The binder covers a mostly helical surface on a DUF4248 domain-containing protein from Bacteroidales, where aromatic and aliphatic side chains lie beside charged groups and exposed loop backbone. It is a 125-residue nanobody with three binding loops, CDR1 to CDR3, and residues are numbered sequentially along each chain, not by an antibody scheme.

Target sequence: MKNSNCETMGDEAEELPVHPYSKSELARAYAPEIGDRSALNRLSRWMRRNEELYSALLQTGYRPTQQIFTCKQVGLIFEYLGRP

Starting nanobody: QVQLVESGGGLVQAGGSLRLACIASGRTSSLIIVAWFRQAPGKEREFVAAIHLLLGKTYYGESVKGRFTISRDNAKNTVYLQMNRLKPEDTAVYFCAAARRWNRDLPDPSKYVFWGQGTQVTVSS

Co-folded model of the target and the binder:
Amino acid sequence: MKNSNCETMGDEAEELPVHPYSKSELARAYAPEIGDRSALNRLSRWMRRNEELYSALLQTGYRPTQQIFTCKQVGLIFEYLGRP
Amino acid sequence: QVQLVESGGGLVQAGGSLRLACIASGRTSSLIIVAWFRQAPGKEREFVAAIHLLLGKTYYGESVKGRFTISRDNAKNTVYLQMNRLKPEDTAVYFCAAARRWNRDLPDPSKYVFWGQGTQVTVSS
Repeated sequence: MKNSNCETMGDEAEELPVHPYSKSELARAYAPEIGDRSALNRLSRWMRRNEELYSALLQTGYRPTQQIFTCKQVGLIFEYLGRP
Repeated sequence: QVQLVESGGGLVQAGGSLRLACIASGRTSSLIIVAWFRQAPGKEREFVAAIHLLLGKTYYGESVKGRFTISRDNAKNTVYLQMNRLKPEDTAVYFCAAARRWNRDLPDPSKYVFWGQGTQVTVSS
């Protein structure tokens, strides 16, 4: 049986599991050395510039005004950008 | 779509250094990873190094670890391979390759979508 929830992710080693995150949480994970606003802008830019990723996110119902990424959206981000 | 052009190859004495550049043009904004591979005559293509373009993380093949350094200049869409303490065994054609998705199997050439034409590096003894 297919288990489609977040529980199946993050099994090897390192780290950040597939879970809902706020945009700021995930942006900080990708760029811990800069301020939150700059980190958010960088992640947003990388998401928009990756045409396959952004199209997939939009198909999940993603909107730029969202504050929280869903499990599915986080899974897509990790698939395309790699885990932070 | 995306074109990769290598430069900086040439002839160098053993113990010497060279710096290769991989310059990307076209629709580069979605690239996530750039890697260097090399192929010596009669041998299989070998993974050399890779860099994650967003995170800056670097990865190296066993035979070059400690001698080669991969780096990036995202403003110039360029990835560099600094090769130090070169050995005759490093003689090969060096290719840069790129992908739009992250993958864990970095040495697998089939995971890379875009390839340069290659630049010759020859290390004489």

At the outset, CDR1 rests against the target's Arg49, Asn50 and Leu81. CDR2 reaches target Tyr30, Trp46, Leu81 and Pro84, while CDR3 meets Asn50, Glu79, Tyr80 and Gly82.

All structures and binding effects here are calculated, and only experiments could confirm them. Every replacement is in the nanobody, and each mutant is built on and compared with the current lead, initially the starting design.

## Mutant 1

What happens with Ser29Asp in CDR1 and Arg101Leu in CDR3?

Result: Predicted binding is essentially unchanged, and the starting design stays. Leu101 lies against target Glu79 and Tyr80 but lacks arginine's salt bridge and hydrogen bond to them. Asp29 adds a backbone hydrogen bond to target Arg49, and binder Leu54 gains contact with target Leu81, so gains may offset losses.

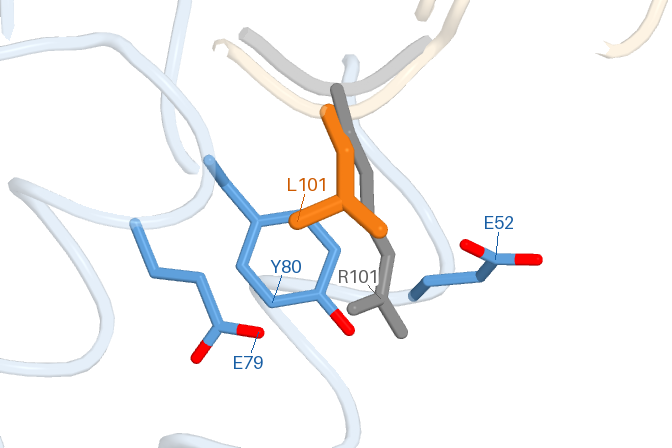
Arg101Leu beside target Glu52, Glu79 and Tyr80, with the old side chain gray, the new one orange and target residues blue. Dashes in these pictures mark polar contacts in a single prediction; the text goes by what most predictions agree on, which may be fewer bonds.

## Mutant 2

How do Leu31Tyr, Leu54Ile and Arg101Ile, one in each loop, fare together?

Result: Predicted binding is greatly reduced. The calculation cannot place this mutant reliably. Leu31 has no regular partner in the current lead, but Leu54 touches target Trp46 and Arg101 pairs with target Glu79, and branched isoleucine may suit either site poorly.

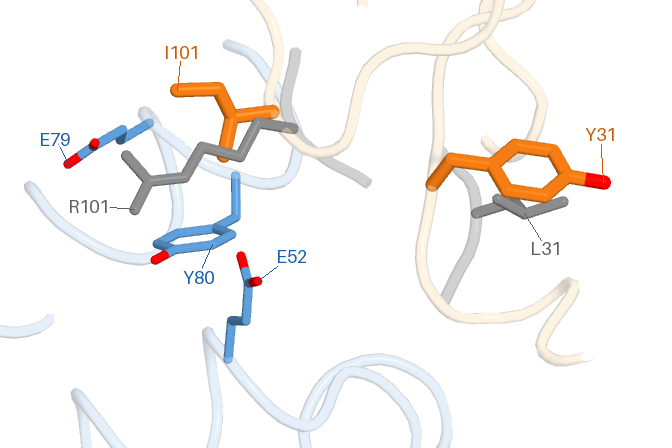
Arg101Ile and Leu31Tyr, shown with target Glu52, Glu79 and Tyr80.

## Mutant 3

What about Leu54Phe in CDR2 with Arg100Lys in CDR3?

Result: The modelled interface improves, and this becomes the current lead. Where leucine meets only target Trp46, Phe54 also reaches Tyr30, Arg42, Leu43 and Leu81, and its backbone hydrogen-bonds to Arg42. The broad ring plausibly fills this largely hydrophobic patch better.

Lys100 keeps the backbone hydrogen bond to target Asn50 and adds a salt bridge to Glu52, so either replacement could contribute. Nearby, binder Leu53 gains contact with Trp46, while Lys57 loses its hydrogen bond to target Pro84.

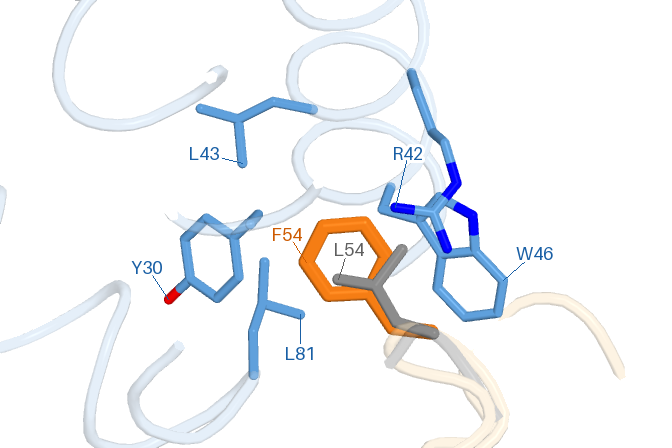
Leu54Phe among target Tyr30, Arg42, Leu43, Trp46 and Leu81.

## Mutant 4

Where do Ser29Gly and Phe54Arg take the design?

Result: The pair is strongly disfavored by the calculation. No dependable complex emerges. Arginine would bring positive charge into the ring's hydrophobic site, close to target Arg42, while glycine removes the side chain beside target Arg49 and may loosen CDR1.

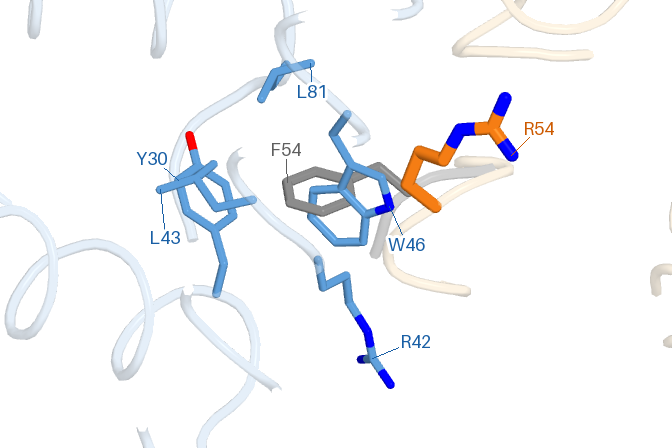
Phe54Arg with target Tyr30, Arg42, Leu43, Trp46 and Leu81.

## Mutant 5

Does Lys57Arg in CDR2 make a difference?

Result: Predicted binding is improved, and Arg57 joins the current lead. Lysine has no lasting target contact here, whereas arginine hydrogen-bonds to the backbone of target Arg83 and Pro84. Both are positive, so the gain from this lone replacement probably reflects arginine's longer reach and extra hydrogen-bond donors.

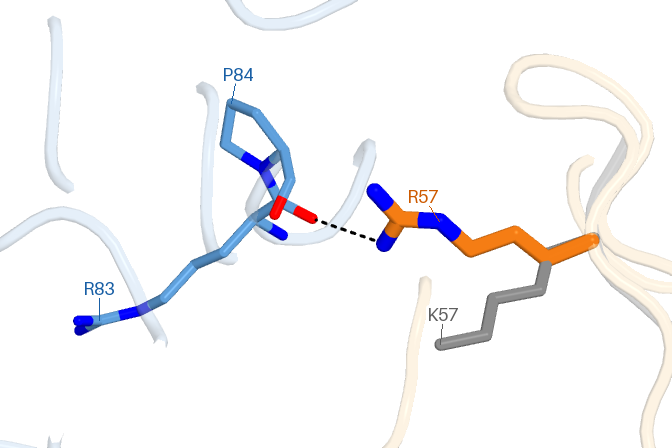
Lys57Arg beside target Arg83 and Pro84.

## Mutant 6

What follows from Ile32Val in CDR1 and Arg104Ile in CDR3?

Result: The modelled interface deteriorates sharply. Ile32 sits against target Trp46 and Leu81, while the shorter valine only grazes Asn50, Tyr80 and Leu81. Ile104 gives up a salt bridge to target Glu15, though it also removes a positive charge near target Arg83. Other contacts shift across the loops, so neither replacement can be singled out.

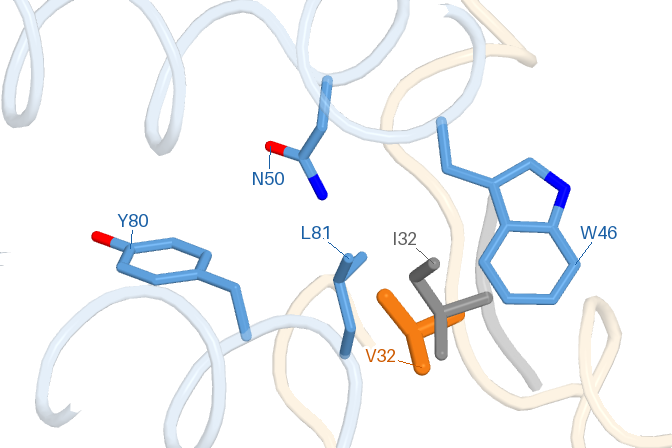
Ile32Val with target Trp46, Asn50, Tyr80 and Leu81.

## Mutant 7

How does the design respond to Ile32Phe?

Result: This replacement is predicted to impair binding severely. The model finds no trustworthy placement for the nanobody. The space beside target Trp46 and Leu81 that holds isoleucine may be the wrong size or shape for a rigid ring.

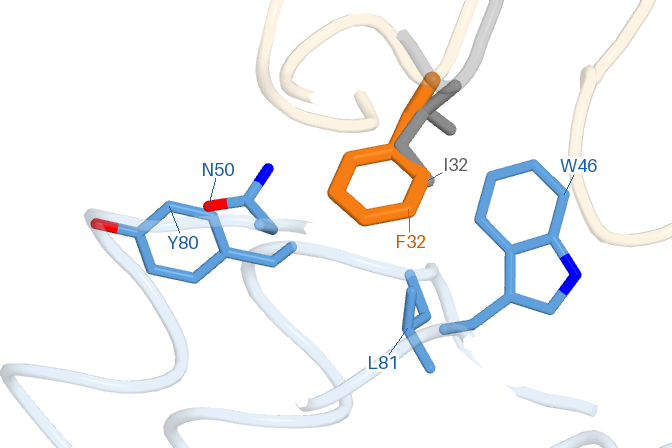
Ile32Phe with target Trp46, Asn50, Tyr80 and Leu81.

## Mutant 8

What if Ile32Val is paired with Arg57His?

Result: Predicted binding is heavily reduced. The binding position becomes uncertain, leaving only the old contacts to reason from. Valine shortens the side chain facing target Trp46 and Leu81, and histidine may not reach the backbone of target Arg83 and Pro84.

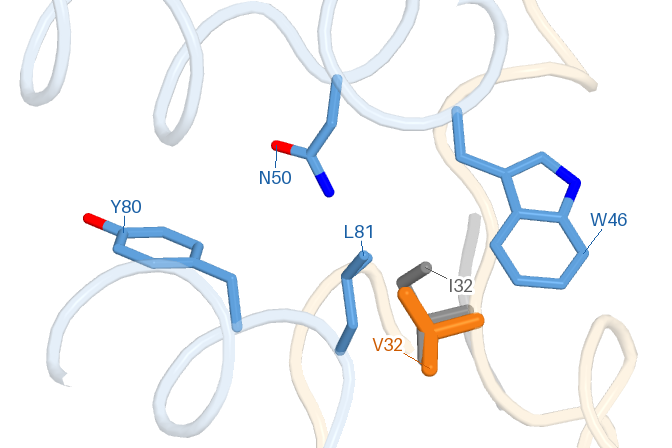
Ile32Val alongside target Trp46, Asn50, Tyr80 and Leu81.

## Mutant 9

What comes of Arg101Lys and Pro109Thr, both in CDR3?

Result: The pair is favored by the calculation, and both replacements are carried forward. Lys101 lies along target Glu79 and Tyr80 and keeps the Glu79 salt bridge, but lacks arginine's bridge to target Glu52 and hydrogen bond to Tyr80. Neither proline nor threonine at 109 consistently touches the target. The contacts do not explain the gain, though removing proline might let the loop settle differently.

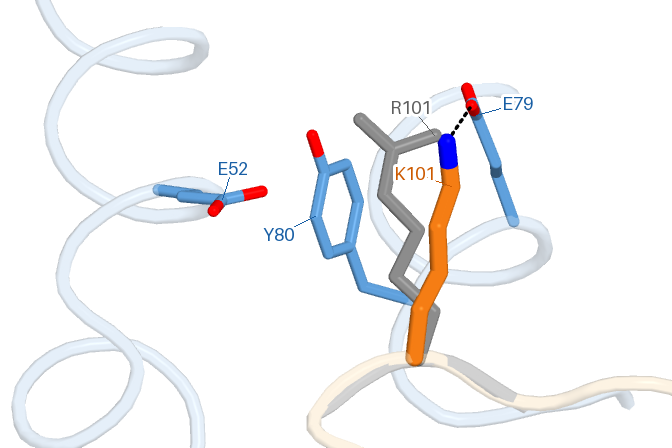
Arg101Lys beside target Glu52, Glu79 and Tyr80.

## Mutant 10

How does CDR1 take Ser29Arg, Ser30Ala and Ile33Val together?

Result: Predicted binding is improved, and all three enter the current lead. Arg29 rests on target Arg49, as serine does. Ala30 trades a backbone hydrogen bond to target Asn50 for packing against it, and position 33 remains without a regular partner. Binder Lys100 loses its salt bridge to target Glu52, so the contacts offer no clear reason for the improvement.

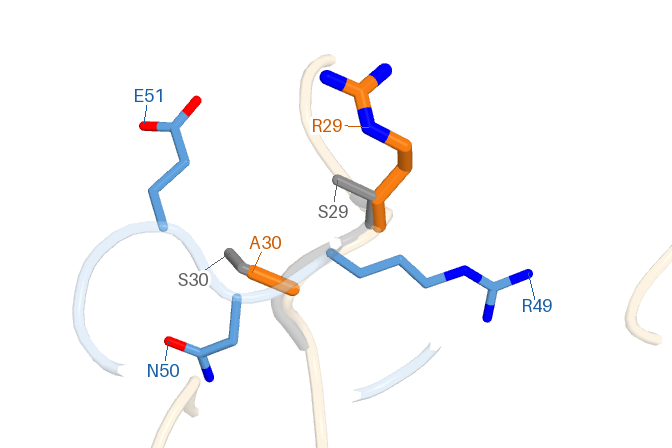
Ser30Ala and Ser29Arg near target Arg49, Asn50 and Glu51.

## Mutant 11

What is the effect of Ile32Val with Lys101Ile?

Result: The modelled interface deteriorates markedly. Val32 keeps target Leu81 but loses Trp46, as does binder Leu53. Ile101 still touches target Glu79 and Tyr80 but cannot form a salt bridge. Binder Lys100 regains its bridge to target Glu52, apparently without making up for these losses.

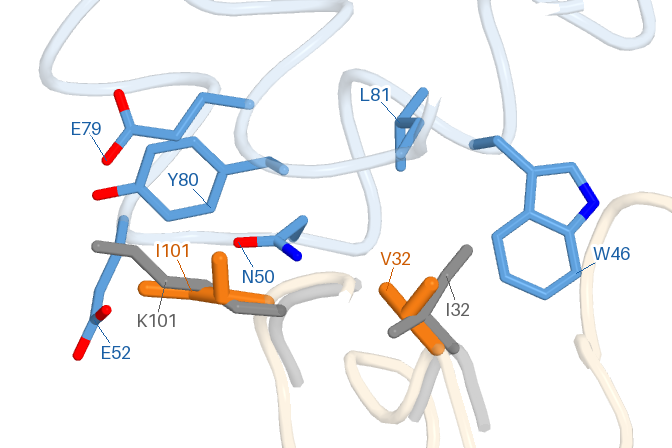
Lys101Ile and Ile32Val with target Trp46, Asn50, Glu52, Glu79, Tyr80 and Leu81.

## Mutant 12

How do Lys101Tyr and Trp102Tyr play out in CDR3?

Result: The calculation strongly disfavors them. Tyr101 stays against target Glu79 and Tyr80 without the salt bridge. Tyr102 keeps tryptophan's contact with target Gly82 and backbone hydrogen bond to Tyr80, adding another to Glu79. Farther away, binder Ala30 loses target Asn50 and Phe54 loses target Leu43, suggesting that the nanobody sits slightly differently.

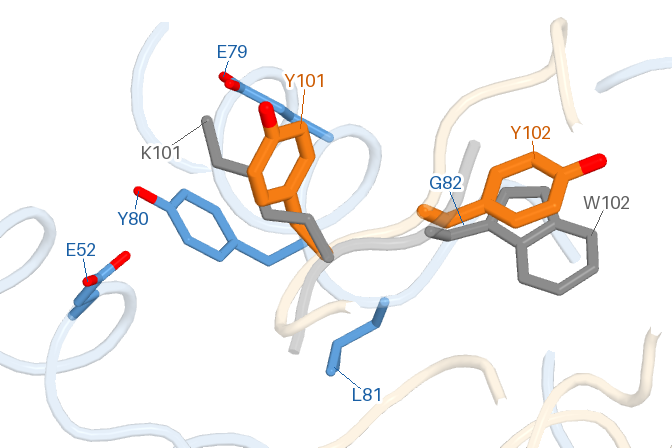
Trp102Tyr and Lys101Tyr with target Glu52, Glu79, Tyr80, Leu81 and Gly82.

## Mutant 13

What do Leu53Tyr in CDR2 and Lys101Leu in CDR3 do?

Result: They are predicted to impair binding substantially. Tyr53 meets target Trp46 just as leucine does, while Leu101 keeps the packing on target Glu79 and Tyr80 but drops the salt bridge. Since mutant 1 tolerates Leu101 in a different setting, the lost charge may not be the whole explanation, and the bulk at 53 may matter too.

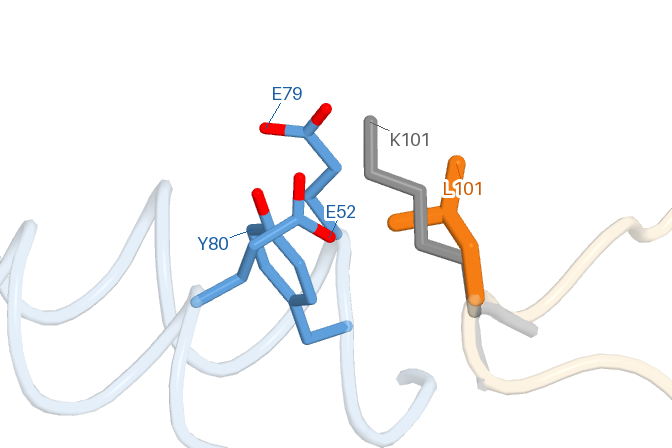
Lys101Leu beside target Glu52, Glu79 and Tyr80.

## Mutant 14

How does Ile32Phe behave now that the current lead has changed?

Result: Predicted binding is greatly reduced. This time the ring is placed, touching target Asn50 and Tyr80 as well as isoleucine's partners, Trp46 and Leu81. However, binder Ala30 loses Asn50 and Arg57 loses its hydrogen bond to target Arg83. The ring may win its extra contacts by displacing other parts of the interface.

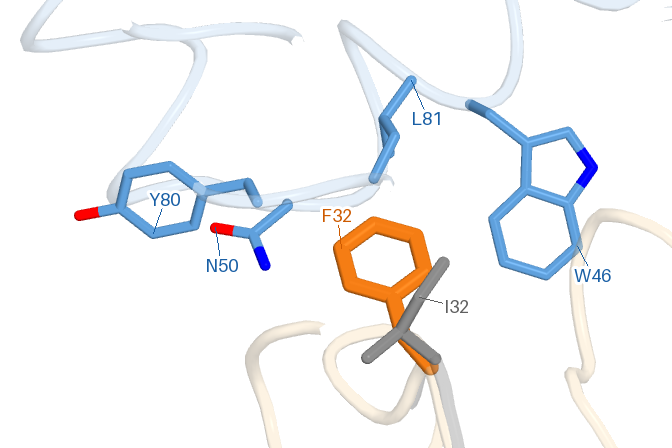
Ile32Phe among target Trp46, Asn50, Tyr80 and Leu81.

## Mutant 15

What happens in CDR2 with Phe54Tyr and Arg57His?

Result: The modelled interface deteriorates considerably. Tyr54 keeps target Trp46 and Leu81 and picks up Arg49, but leaves Tyr30, Arg42 and Leu43, perhaps because its hydroxyl fits poorly there. His57 loses the hydrogen bond to target Arg83. Binder Ile32 and Leu53 also slip off Trp46 as Leu55 moves onto it.

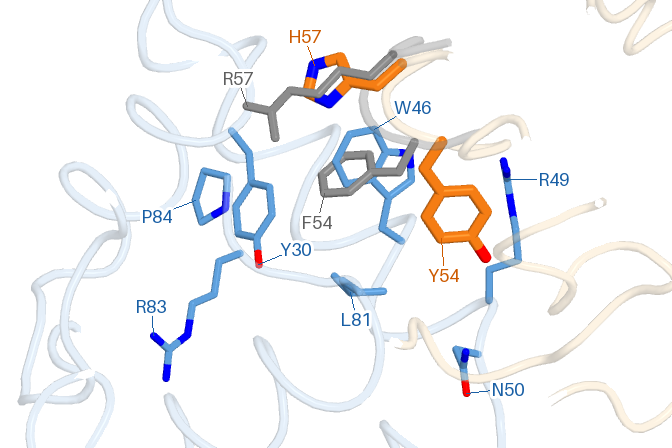
Phe54Tyr and Arg57His with target Tyr30, Trp46, Arg49, Asn50, Leu81, Arg83 and Pro84.

## Mutant 16

What about Leu53Trp together with Trp102Phe?

Result: This mutant is heavily disfavored by the calculation. Trp53 still touches target Trp46, and Phe102 keeps both the backbone hydrogen bond to target Tyr80 and the contact with Gly82. Binder Lys101 loses its packing on target Glu79, but such a small change hardly explains so large a drop.

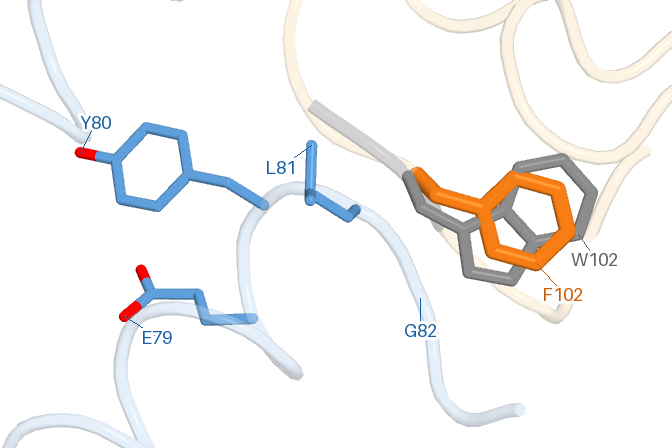
Trp102Phe beside target Glu79, Tyr80, Leu81 and Gly82.

## Mutant 17

How do Leu55Ile and Arg57Gly in CDR2 compare with the current lead?

Result: Predicted binding is reduced. Ile55 preserves leucine's contact with target Tyr30, but glycine has no side chain to reach the backbone of target Arg83. That loss is a plausible cause, although binder Leu53 also parts from target Trp46.

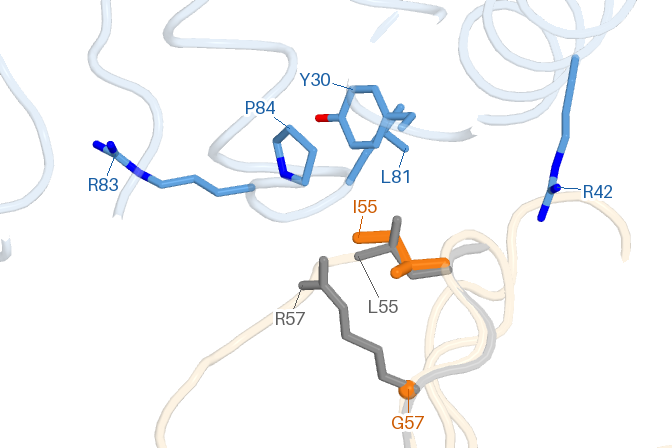
Leu55Ile and Arg57Gly with target Tyr30, Arg42, Leu81, Arg83 and Pro84.

## Mutant 18

What is the outcome of Leu31Tyr, Phe54Tyr and Arg57Tyr?

Result: The combination is predicted to impair binding severely. No credible arrangement of the complex is found. Leu31 only brushes target Trp46, but the other replacements alter the ring in the hydrophobic patch and remove the arginine that bonds to target Arg83. Their shares cannot be separated.

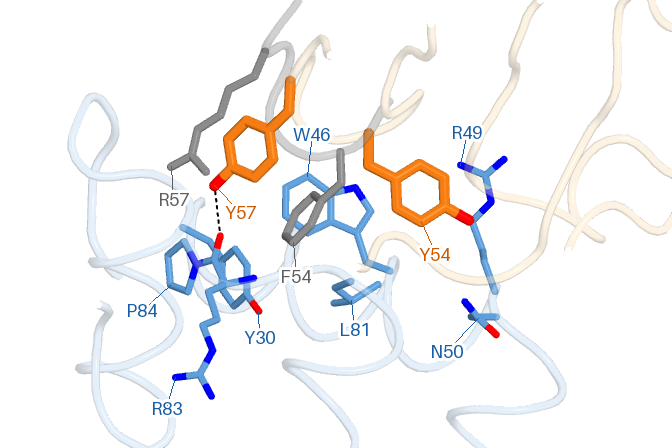
Phe54Tyr and Arg57Tyr with target Tyr30, Trp46, Arg49, Asn50, Leu81, Arg83 and Pro84.

## What the target wants

The best design is mutant 10, which carries Ser29Arg, Ser30Ala, Ile33Val, Leu54Phe, Lys57Arg, Arg100Lys, Arg101Lys and Pro109Thr. Its interface is modelled with confidence, and predicted binding is much improved over the start.

Final nanobody: QVQLVESGGGLVQAGGSLRLACIASGRTRALIVVAWFRQAPGKEREFVAAIHLFLGRTYYGESVKGRFTISRDNAKNTVYLQMNRLKPEDTAVYFCAAAKKWNRDLPDTSKYVFWGQGTQVTVSS

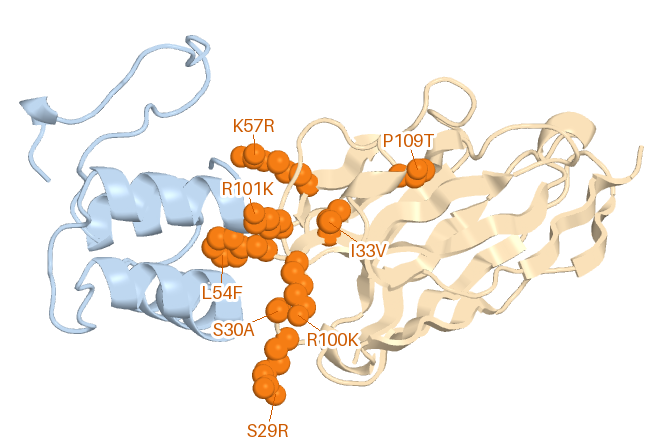
The whole final complex, with the target pale blue, the binder pale orange and side chains that differ from the start as orange spheres.

The predictions favor a closely fitted hydrophobic center. Binder Phe54 spans target Tyr30, Arg42, Leu43, Trp46 and Leu81, supported by Ile32, Leu53 and Leu55. Position 32 appears to need isoleucine's size and shape: phenylalanine alone is disfavored, as is every mutant containing valine there.

Around that center, the predictions favor hydrogen bonds to the target's loop and helix backbone, from binder Arg57 to Arg83, His52 to Leu81 and Trp102 to Tyr80. Positive side chains suit the acidic spots, with binder Lys101 at target Glu79, Arg104 at Glu15 and Arg27 at Glu51, though none is tested alone and the Glu52 salt bridge appears dispensable.

The calculations argue against a ring at 32 and against giving up Arg57. On evidence from combined replacements only, they also discourage tyrosine or arginine at 54, large aromatics at 53, smaller rings at 102 and uncharged residues at 101 in the final design. Throughout, they favor side chains that fit their own site while leaving the neighboring contacts in place.